Target, a Clostridium phage transcriptional regulator of the RinA family (possibly a single domain of it): MGELKRFSRSDDKNNKLYHNTKLLLKLYPKVIWRIDNEVLCIQEEVSEYGVKSINEYIDIFDEQITQSKIEENLQDLTYSNCIIRILDKSFDILKRYPEVGELYYSILRYSYLEKEKYKENYILEHLAISRSTYFRVKKEAINLLSTIIWGYEIPKVINMFEDNKQI

Starting design, an 81-residue minibinder: SLLEKAFEKYKGDLKVLSDMVSKRMLQVAFGSDDKSIKEGEEFLKLARKYGKESELSEEEKKEFFKLLDKFERVIEKAKAQ

Folding the sequences together gives this model.
């Protein structure tokens, strides 16, 4: 609980990261569909090569990301795979959050992750929660997921590509 | 396997071989789970073998193995998490 508040220090930055998280959630079913319906393993040697490609893939997770920038990059299966990997890992962490994690994940799952859109009444009935609780908890879940993605998981990936201390 | 066929097909093309390595490295870094790490280690073994047996020039081999050494460091960091 206290860790969530520490990561929400700047209103403008937090609003942007919240929006970016919500955008990734909304795009998740389309990204999964694209991956499932295209060749996955080698990714067909798309035209991008070398070390430059690595930095470019990491840079998509910049704080200044926009909806159009994300959508442009989703055409590249490598970008799509990077996005899905970060999201899936972050969902696992979210689910394990004490007391409320499974509820948070369930709300996000029914609201965003399934290919078929669920009606609000179905979600409320299935989860046995009020409409006011649904919207409040959904916002809380997105805020926590945003903290996990941008505060923990992305920094871990960036640190893996740092060479300075080992060479 | 499809991976071995790809290595054989592109054994003289540093750009494609490097792209194959870079994409696997990204999978390990972004995934960081036991499966992604194991697959990365298996890929790295094959990439080192095929790099030695490749049709790359000596200068190209040096560049390729430098990239493979970077991939090995990424794997080690992913295992440490």
């Amino acid at each position: 609980m206290g860790e969530l508040k520490r990561f929400s220090r700047s209103d403008d930055k937090n609003n942007k990261l919240y929006h970016n998280t919500k955008l990734l959630l909304k795009l998740y079913p389309k990204v999964i569909w694209r991956i499932d319906n295209e060749v996955l393993c080698i990714q067909e040697e798309v035209s991008e090569y070398g070390v430059k490609s690595i930095n470019e893939y990491i840079d998509i997770f910049d704080e200044q990301i926009t909806q159009s920038k994300i959508e442009e990059n989703l055409q590249d299966l490598t970008y799509s795979n990077c996005i899905i990997r970060i999201l899936d890992k972050s969902f696992d962490i979210l689910k394990r959050y004490p007391e409320v994690g499974e509820l948070y994940y369930s709300i996000l799952r029914y609201s965003y992750l399934e290919k078929e859109k669920y009606k609000e009444n179905y979600i409320l009935e299935h989860l046995a929660i009020s409409r006011s609780t649904y919207f409040r908890v959904k916002k809380e879940a997105i805020n926590l997921l945003s903290t996990i993605i941008w505060g923990y998981e992305i920094p871990k990936v960036i640190n893996m590509f740092e060479d300075n201390k080992q060479i | 396997s499809l991976l071995e066929k790809a290595f054989e097909k592109y054994k003289g093309d540093l750009k494609v071989l490097s792209d194959m390595v870079s994409k696997r490295m990204l999978q390990v870094a972004f995934g960081s789970d036991d499966k992604s790490i194991k697959e990365g280690e298996e890929f790295l073994k094959l990439a080192r073998k095929y790099g030695k047996e490749s049709e790359l020039s000596e200068e190209e081999k040096k560049e390729f193995f430098k990239l493979l050494d970077k991939f090995e460091r990424v794997i080690e960091k992913a295992k440490a998490q």

The site was a largely hydrophobic, helical surface of the target, edged with polar residues. The binder's second helix lay across it, with Met25 and Leu26 against target Phe161, and Phe30 among target Phe61, Cys82, Ile86 and Val157. The fourth helix brought binder Val74, Lys77 and Ala78 to target Met160. All structures here, and every gain, loss or lack of change, were estimated by computation rather than measured. Each round made one binder mutation in the parent sequence, the best design up to that point.

The first mutation, glutamine 27 to leucine, was predicted to bind better. The glutamine, in the second helix, had made no steady contact with the target. Leucine rested against target Asn81 and Arg85, and its backbone formed a hydrogen bond with Arg85. Polar side chains have nonpolar stems, which probably gave the leucine a surface to cover. It entered the parent sequence.

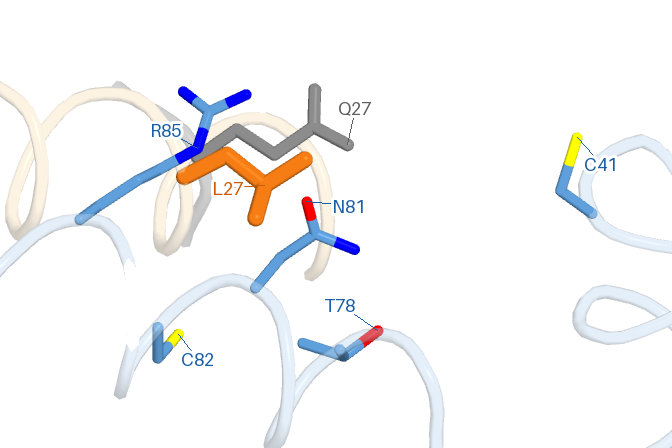
Glutamine 27 to leucine near target Asn81 and Arg85, with the old side chain gray, the new one orange and target residues blue. Each close-up shows one of several predicted models, with close polar atoms joined by dashes; the discussion ignores those that don't recur across predictions.

In the first helix, leucine 2 to glutamate was predicted to be harmless. Leucine had touched target Ile42, whereas glutamate found no lasting partner, so that hydrophobic contact seemed to matter little. The parent sequence stayed unchanged.

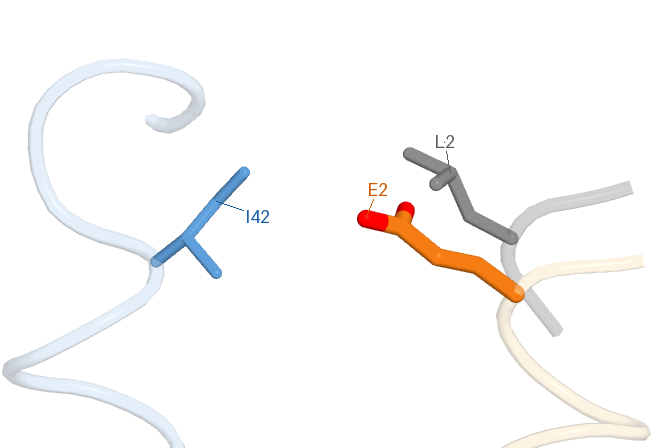
Leucine 2 to glutamate, with target Ile42.

Lysine 77 to methionine was predicted to be tolerated, with no gain to carry forward. Lysine had hydrogen-bonded to the target backbone at Asn159 and Glu162 while lying against Met160. Methionine kept only the Met160 contact, and binder Leu26, Val74 and Ala78 also lost some packing. The contacts did not explain why this cost so little.

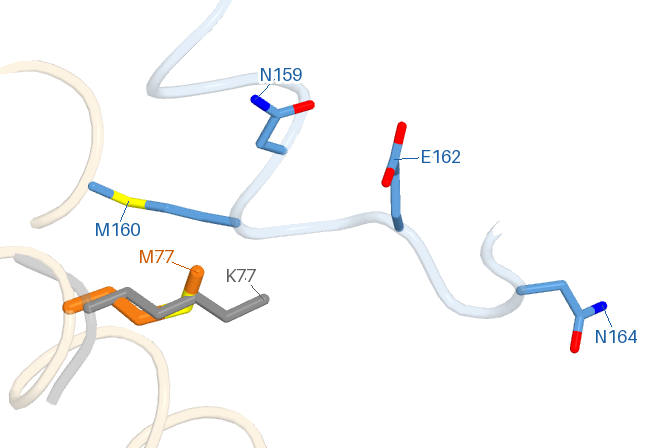
Lysine 77 to methionine, with target Asn159, Met160 and Glu162.

One position along, alanine 78 to tyrosine was computed to be unfavorable and was dropped. Both residues met target Met160, but with tyrosine present, binder Gln81 lost its own contact there. Although binder Asp19 reached target Val51, the ring may have been too large for a place where a methyl group sufficed.

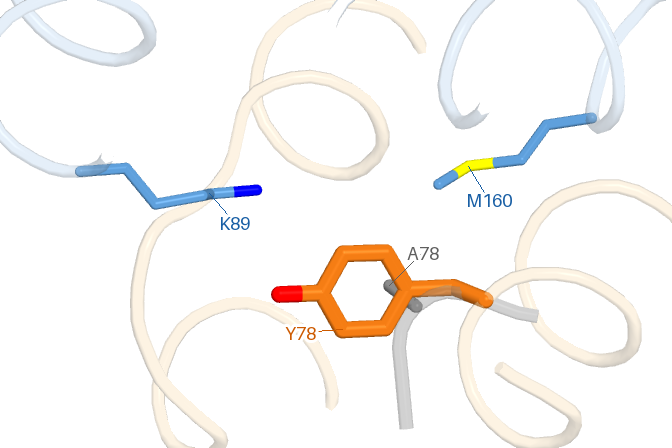
Alanine 78 to tyrosine, with target Lys89 and Met160.

Valine 74 to tyrosine was expected to reduce affinity and was also set aside. Tyrosine preserved valine's contacts with target Met160 and Phe161 and added a hydrogen bond to the Met160 backbone. However, binder Lys77, one turn away, lost both its hydrogen bonding and its packing. The larger residue probably disturbed how the fourth helix sat on the target.

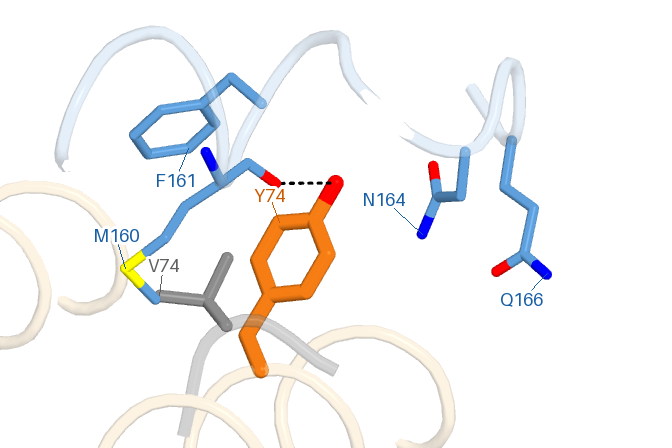
Valine 74 to tyrosine, with target Met160 and Phe161.

Leucine 2 to lysine left predicted binding about the same and was not adopted. Like glutamate, lysine gave up the contact with target Ile42 and made no steady replacement. Since either charge was accepted, this position appeared peripheral to recognition.

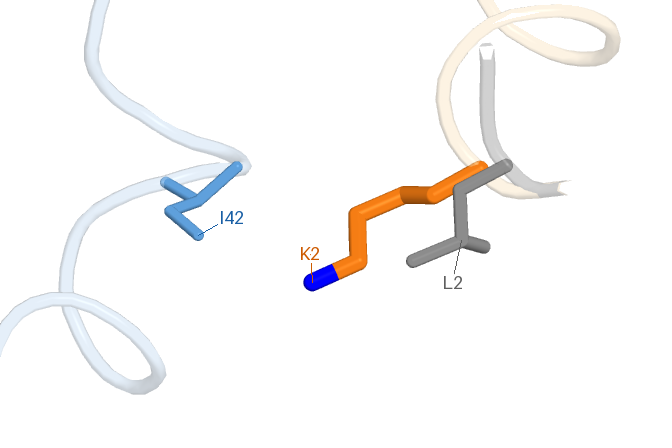
Leucine 2 to lysine, with target Ile42.

In the second helix, lysine 15 to isoleucine was computed to be neutral. Lysine had no stable contact in this parent, and isoleucine only grazed target Val51, which binder Asp19 now also touched. Too little new surface seemed to be buried to matter, and lysine stayed.

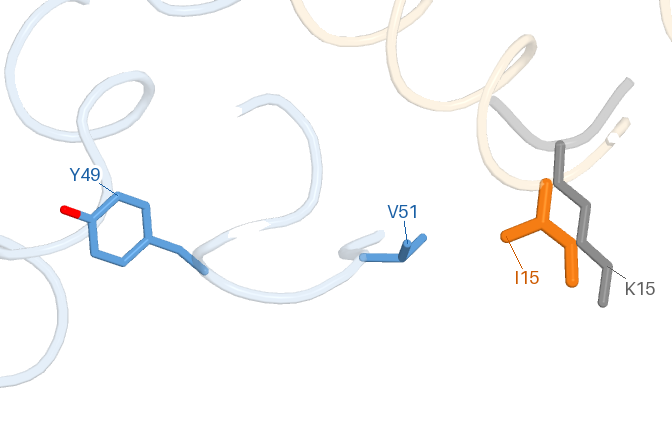
Lysine 15 to isoleucine, with target Tyr49 and Val51.

Phenylalanine 30 to leucine was predicted to bind far worse. The ring had reached target Ile58, Phe61, Cys82, Ile86 and Val157. Leucine still met the last three, along with Arg85, but no longer reached Ile58 or Phe61, and binder Lys77 and Ala78 lost contacts too. Hydrophobicity alone was apparently insufficient: the pocket seemed to need the length and flat aromatic face of phenylalanine, which was retained.

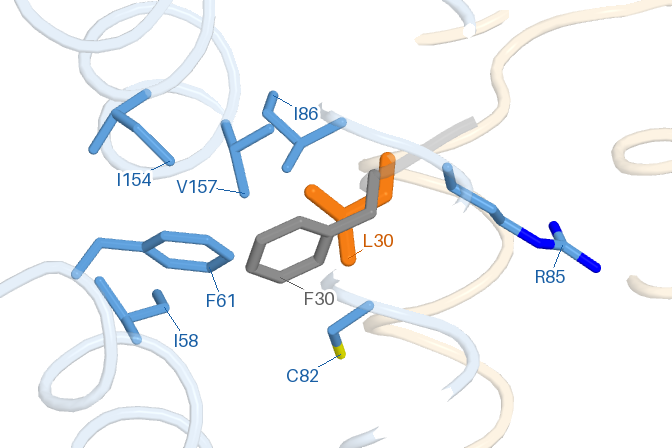
Phenylalanine 30 to leucine, with target Ile58, Phe61, Cys82, Ile86 and Val157.

The next round, aspartate 19 to glutamine, was expected to enhance affinity. Aspartate had leaned on target Tyr49. Glutamine instead lay against target Val46 and Val51 and hydrogen-bonded to Tyr57 and the backbone of Lys52. Binder Tyr10 and Lys23 gained contacts as well, although Leu26 left target Ile54. A longer, uncharged side chain plausibly suited this mixed surface, offering a nonpolar stem to the valines and an amide to the polar groups. Gln19 joined Leu27 in the parent sequence.

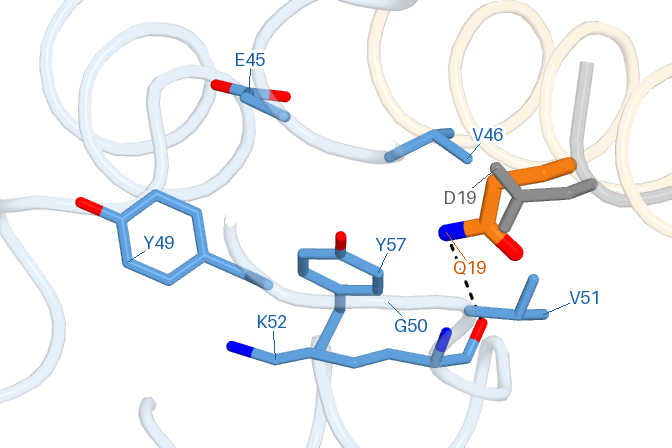
Aspartate 19 to glutamine, with target Val46, Tyr49, Val51, Lys52 and Tyr57.

In the third helix, serine 36 to threonine was predicted to be harmful and was not kept. Either hydroxyl hydrogen-bonded to target Arg85, but the backbone bond from binder Leu27 to that arginine disappeared. The added methyl group may have shifted Arg85. This reading was tentative, because a potentially repulsive approach between binder Arg24 and Arg85 vanished too.

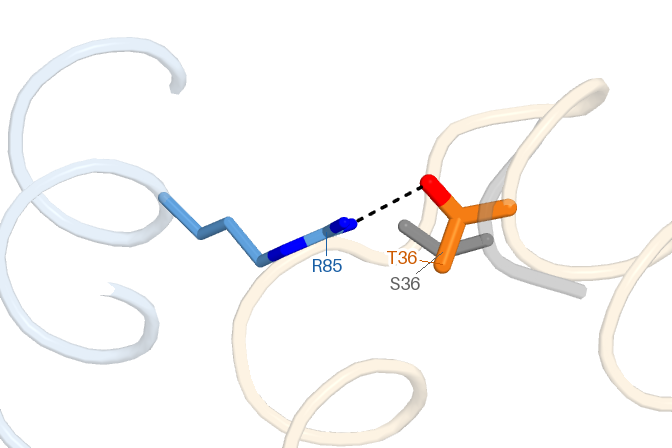
Serine 36 to threonine, with target Arg85.

Leucine 27 to glutamine, which restored the starting residue, was predicted to bind worse. Glutamine still touched target Arg85 but lacked the backbone hydrogen bond and the contact with Asn81. Binder Gln19 also lost its hold on target Val51 and Lys52, despite some new packing by binder Leu26 and Phe30. Leucine was thus favored with either residue at position 19, and it remained.

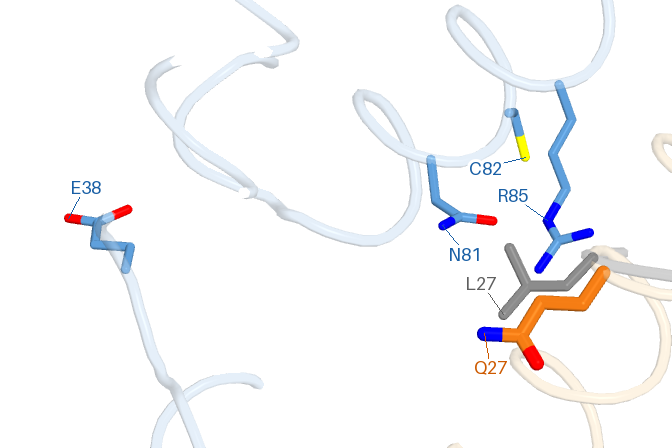
Leucine 27 to glutamine, with target Asn81 and Arg85.

For lysine 77 to tyrosine, the computed effect was unfavorable, so lysine stayed. Tyrosine touched target Met160 but made no hydrogen bonds to the backbone of Asn159 or Glu162, and binder Ala78 and Gln81 came away from Met160. Methionine had given up the same bonds without a predicted penalty, albeit in an earlier parent. The rigid, bulky ring was therefore the likelier difficulty.

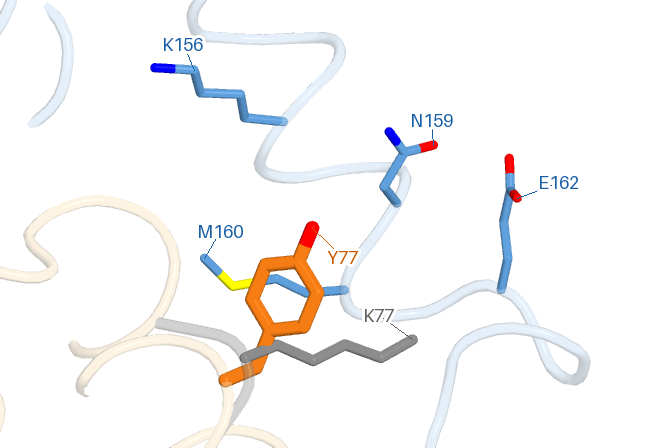
Lysine 77 to tyrosine, with target Asn159, Met160 and Glu162.

Methionine 20 to leucine was predicted to be harmless but no improvement, leaving the parent sequence as it was. Methionine had rested on target Ile42, which the shorter leucine merely brushed. Close packing from this part of the second helix did not appear essential.

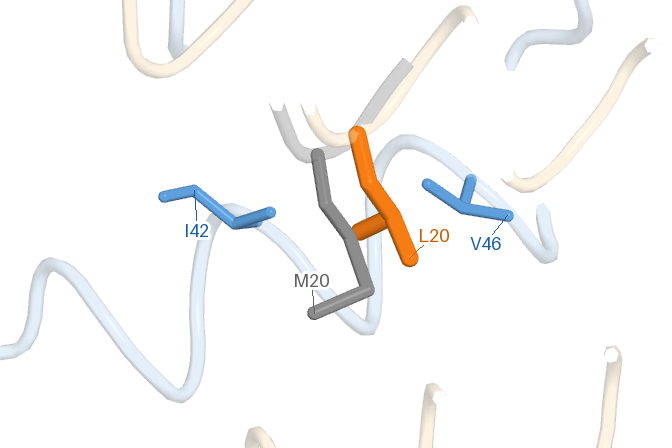
Methionine 20 to leucine, with target Ile42 and Val46.

A turn farther on, lysine 23 to phenylalanine was predicted to be damaging and was discarded. Lysine had laid its stem against target Ile42 and Thr78, hydrogen-bonded to Thr78 and formed a salt bridge with Glu45. Phenylalanine kept the packing and extended it to target Glu38 and Asn81, but could make neither polar interaction. Binder Gln19 also lost its bond to the target Lys52 backbone. The wider contact apparently could not make up for the charged tip.

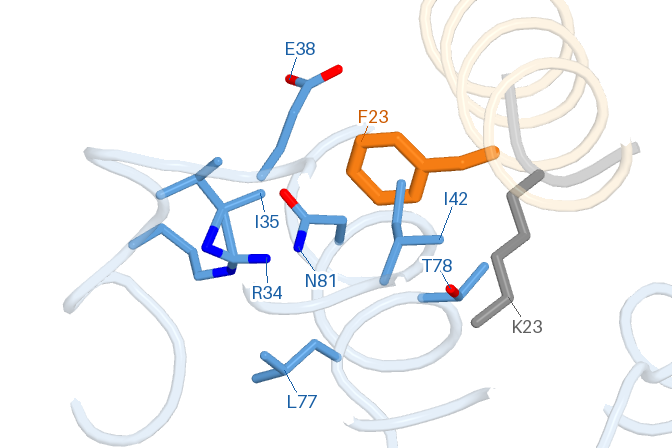
Lysine 23 to phenylalanine, with target Glu38, Ile42, Thr78 and Asn81.

In the loop after the second helix, serine 32 to lysine was expected to reduce affinity and was not adopted. Serine had only skimmed target Lys89 and Met160. Lysine formed a salt bridge with target Glu153 and settled against Met160, while binder Ala78 and Gln81 lost contact with that methionine. The long side chain may have displaced useful packing in exchange for an exposed ion pair, which is often worth little in water.

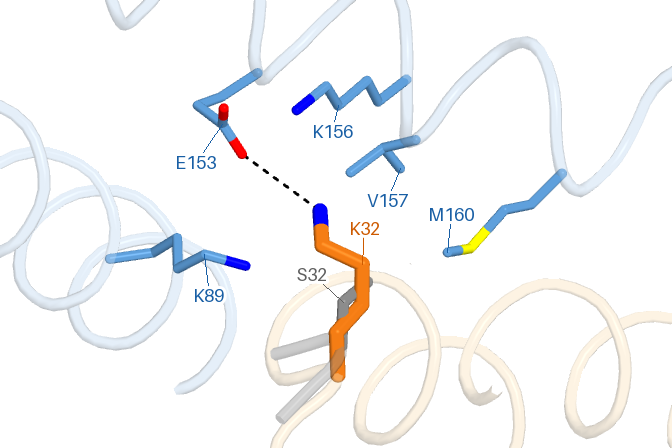
Serine 32 to lysine, with target Lys89, Glu153 and Met160.

At the binder's C-terminus, glutamine 81 to tryptophan was predicted to bind far worse and was rejected. Tryptophan kept glutamine's contacts with target Lys156 and Met160 and added Glu153 and Val157. Far along the interface, however, binder Tyr10, Gln19 and Lys23 lost packing against target Gln43, Val46 and Ile42, respectively. The large ring may have tilted the whole binder, since the local contacts alone did not explain the decline.

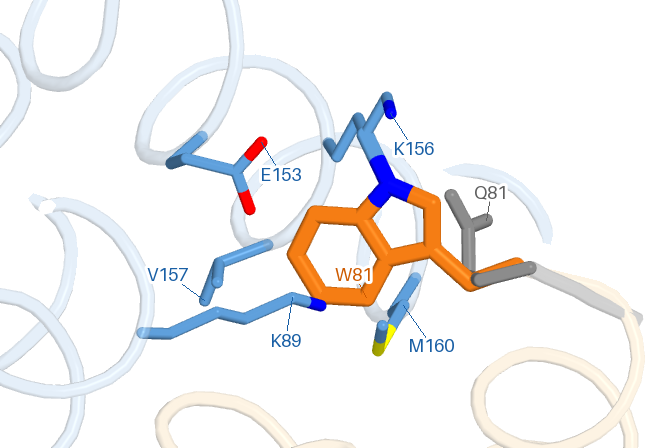
Glutamine 81 to tryptophan, with target Glu153, Lys156, Val157 and Met160.

The best design combined glutamine 27 to leucine with aspartate 19 to glutamine. It was predicted to bind far better than the starting design, and its interface was modelled with confidence.

Final sequence: SLLEKAFEKYKGDLKVLSQMVSKRMLLVAFGSDDKSIKEGEEFLKLARKYGKESELSEEEKKEFFKLLDKFERVIEKAKAQ

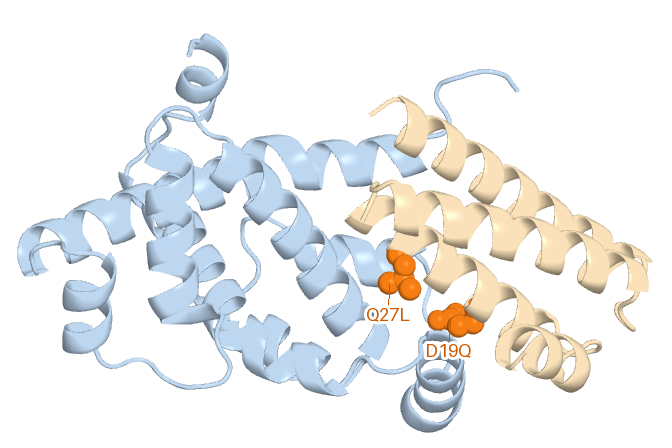
The final complex, with the target pale blue, the binder pale orange and the side chains that differ from the start shown as orange spheres.

The predictions favored a binder whose second helix carried the interface. Position 30 needed phenylalanine rather than leucine for the pocket around target Phe61, while binder Met25 and Leu26, never varied, covered target Phe161. Leucine was preferred at 27, against target Asn81 and Arg85. Mixed surfaces suited side chains with a nonpolar stem and a polar tip: glutamine at 19, reaching target Tyr57 and the Lys52 backbone, and lysine at 23, pairing with target Glu45.

Around target Met160, the predictions favored compact residues at binder positions 74 and 78, a flexible chain at 77 and glutamine at 81, with serine retained at 32 and, beside target Arg85, at 36. Binder positions 2, 15 and 20 accepted the substitutions tried. The changes to avoid were shrinking Phe30, replacing the charge at 23 with a ring, and adding bulk near target Met160, where each aromatic replacement was predicted to weaken binding and cost contacts elsewhere.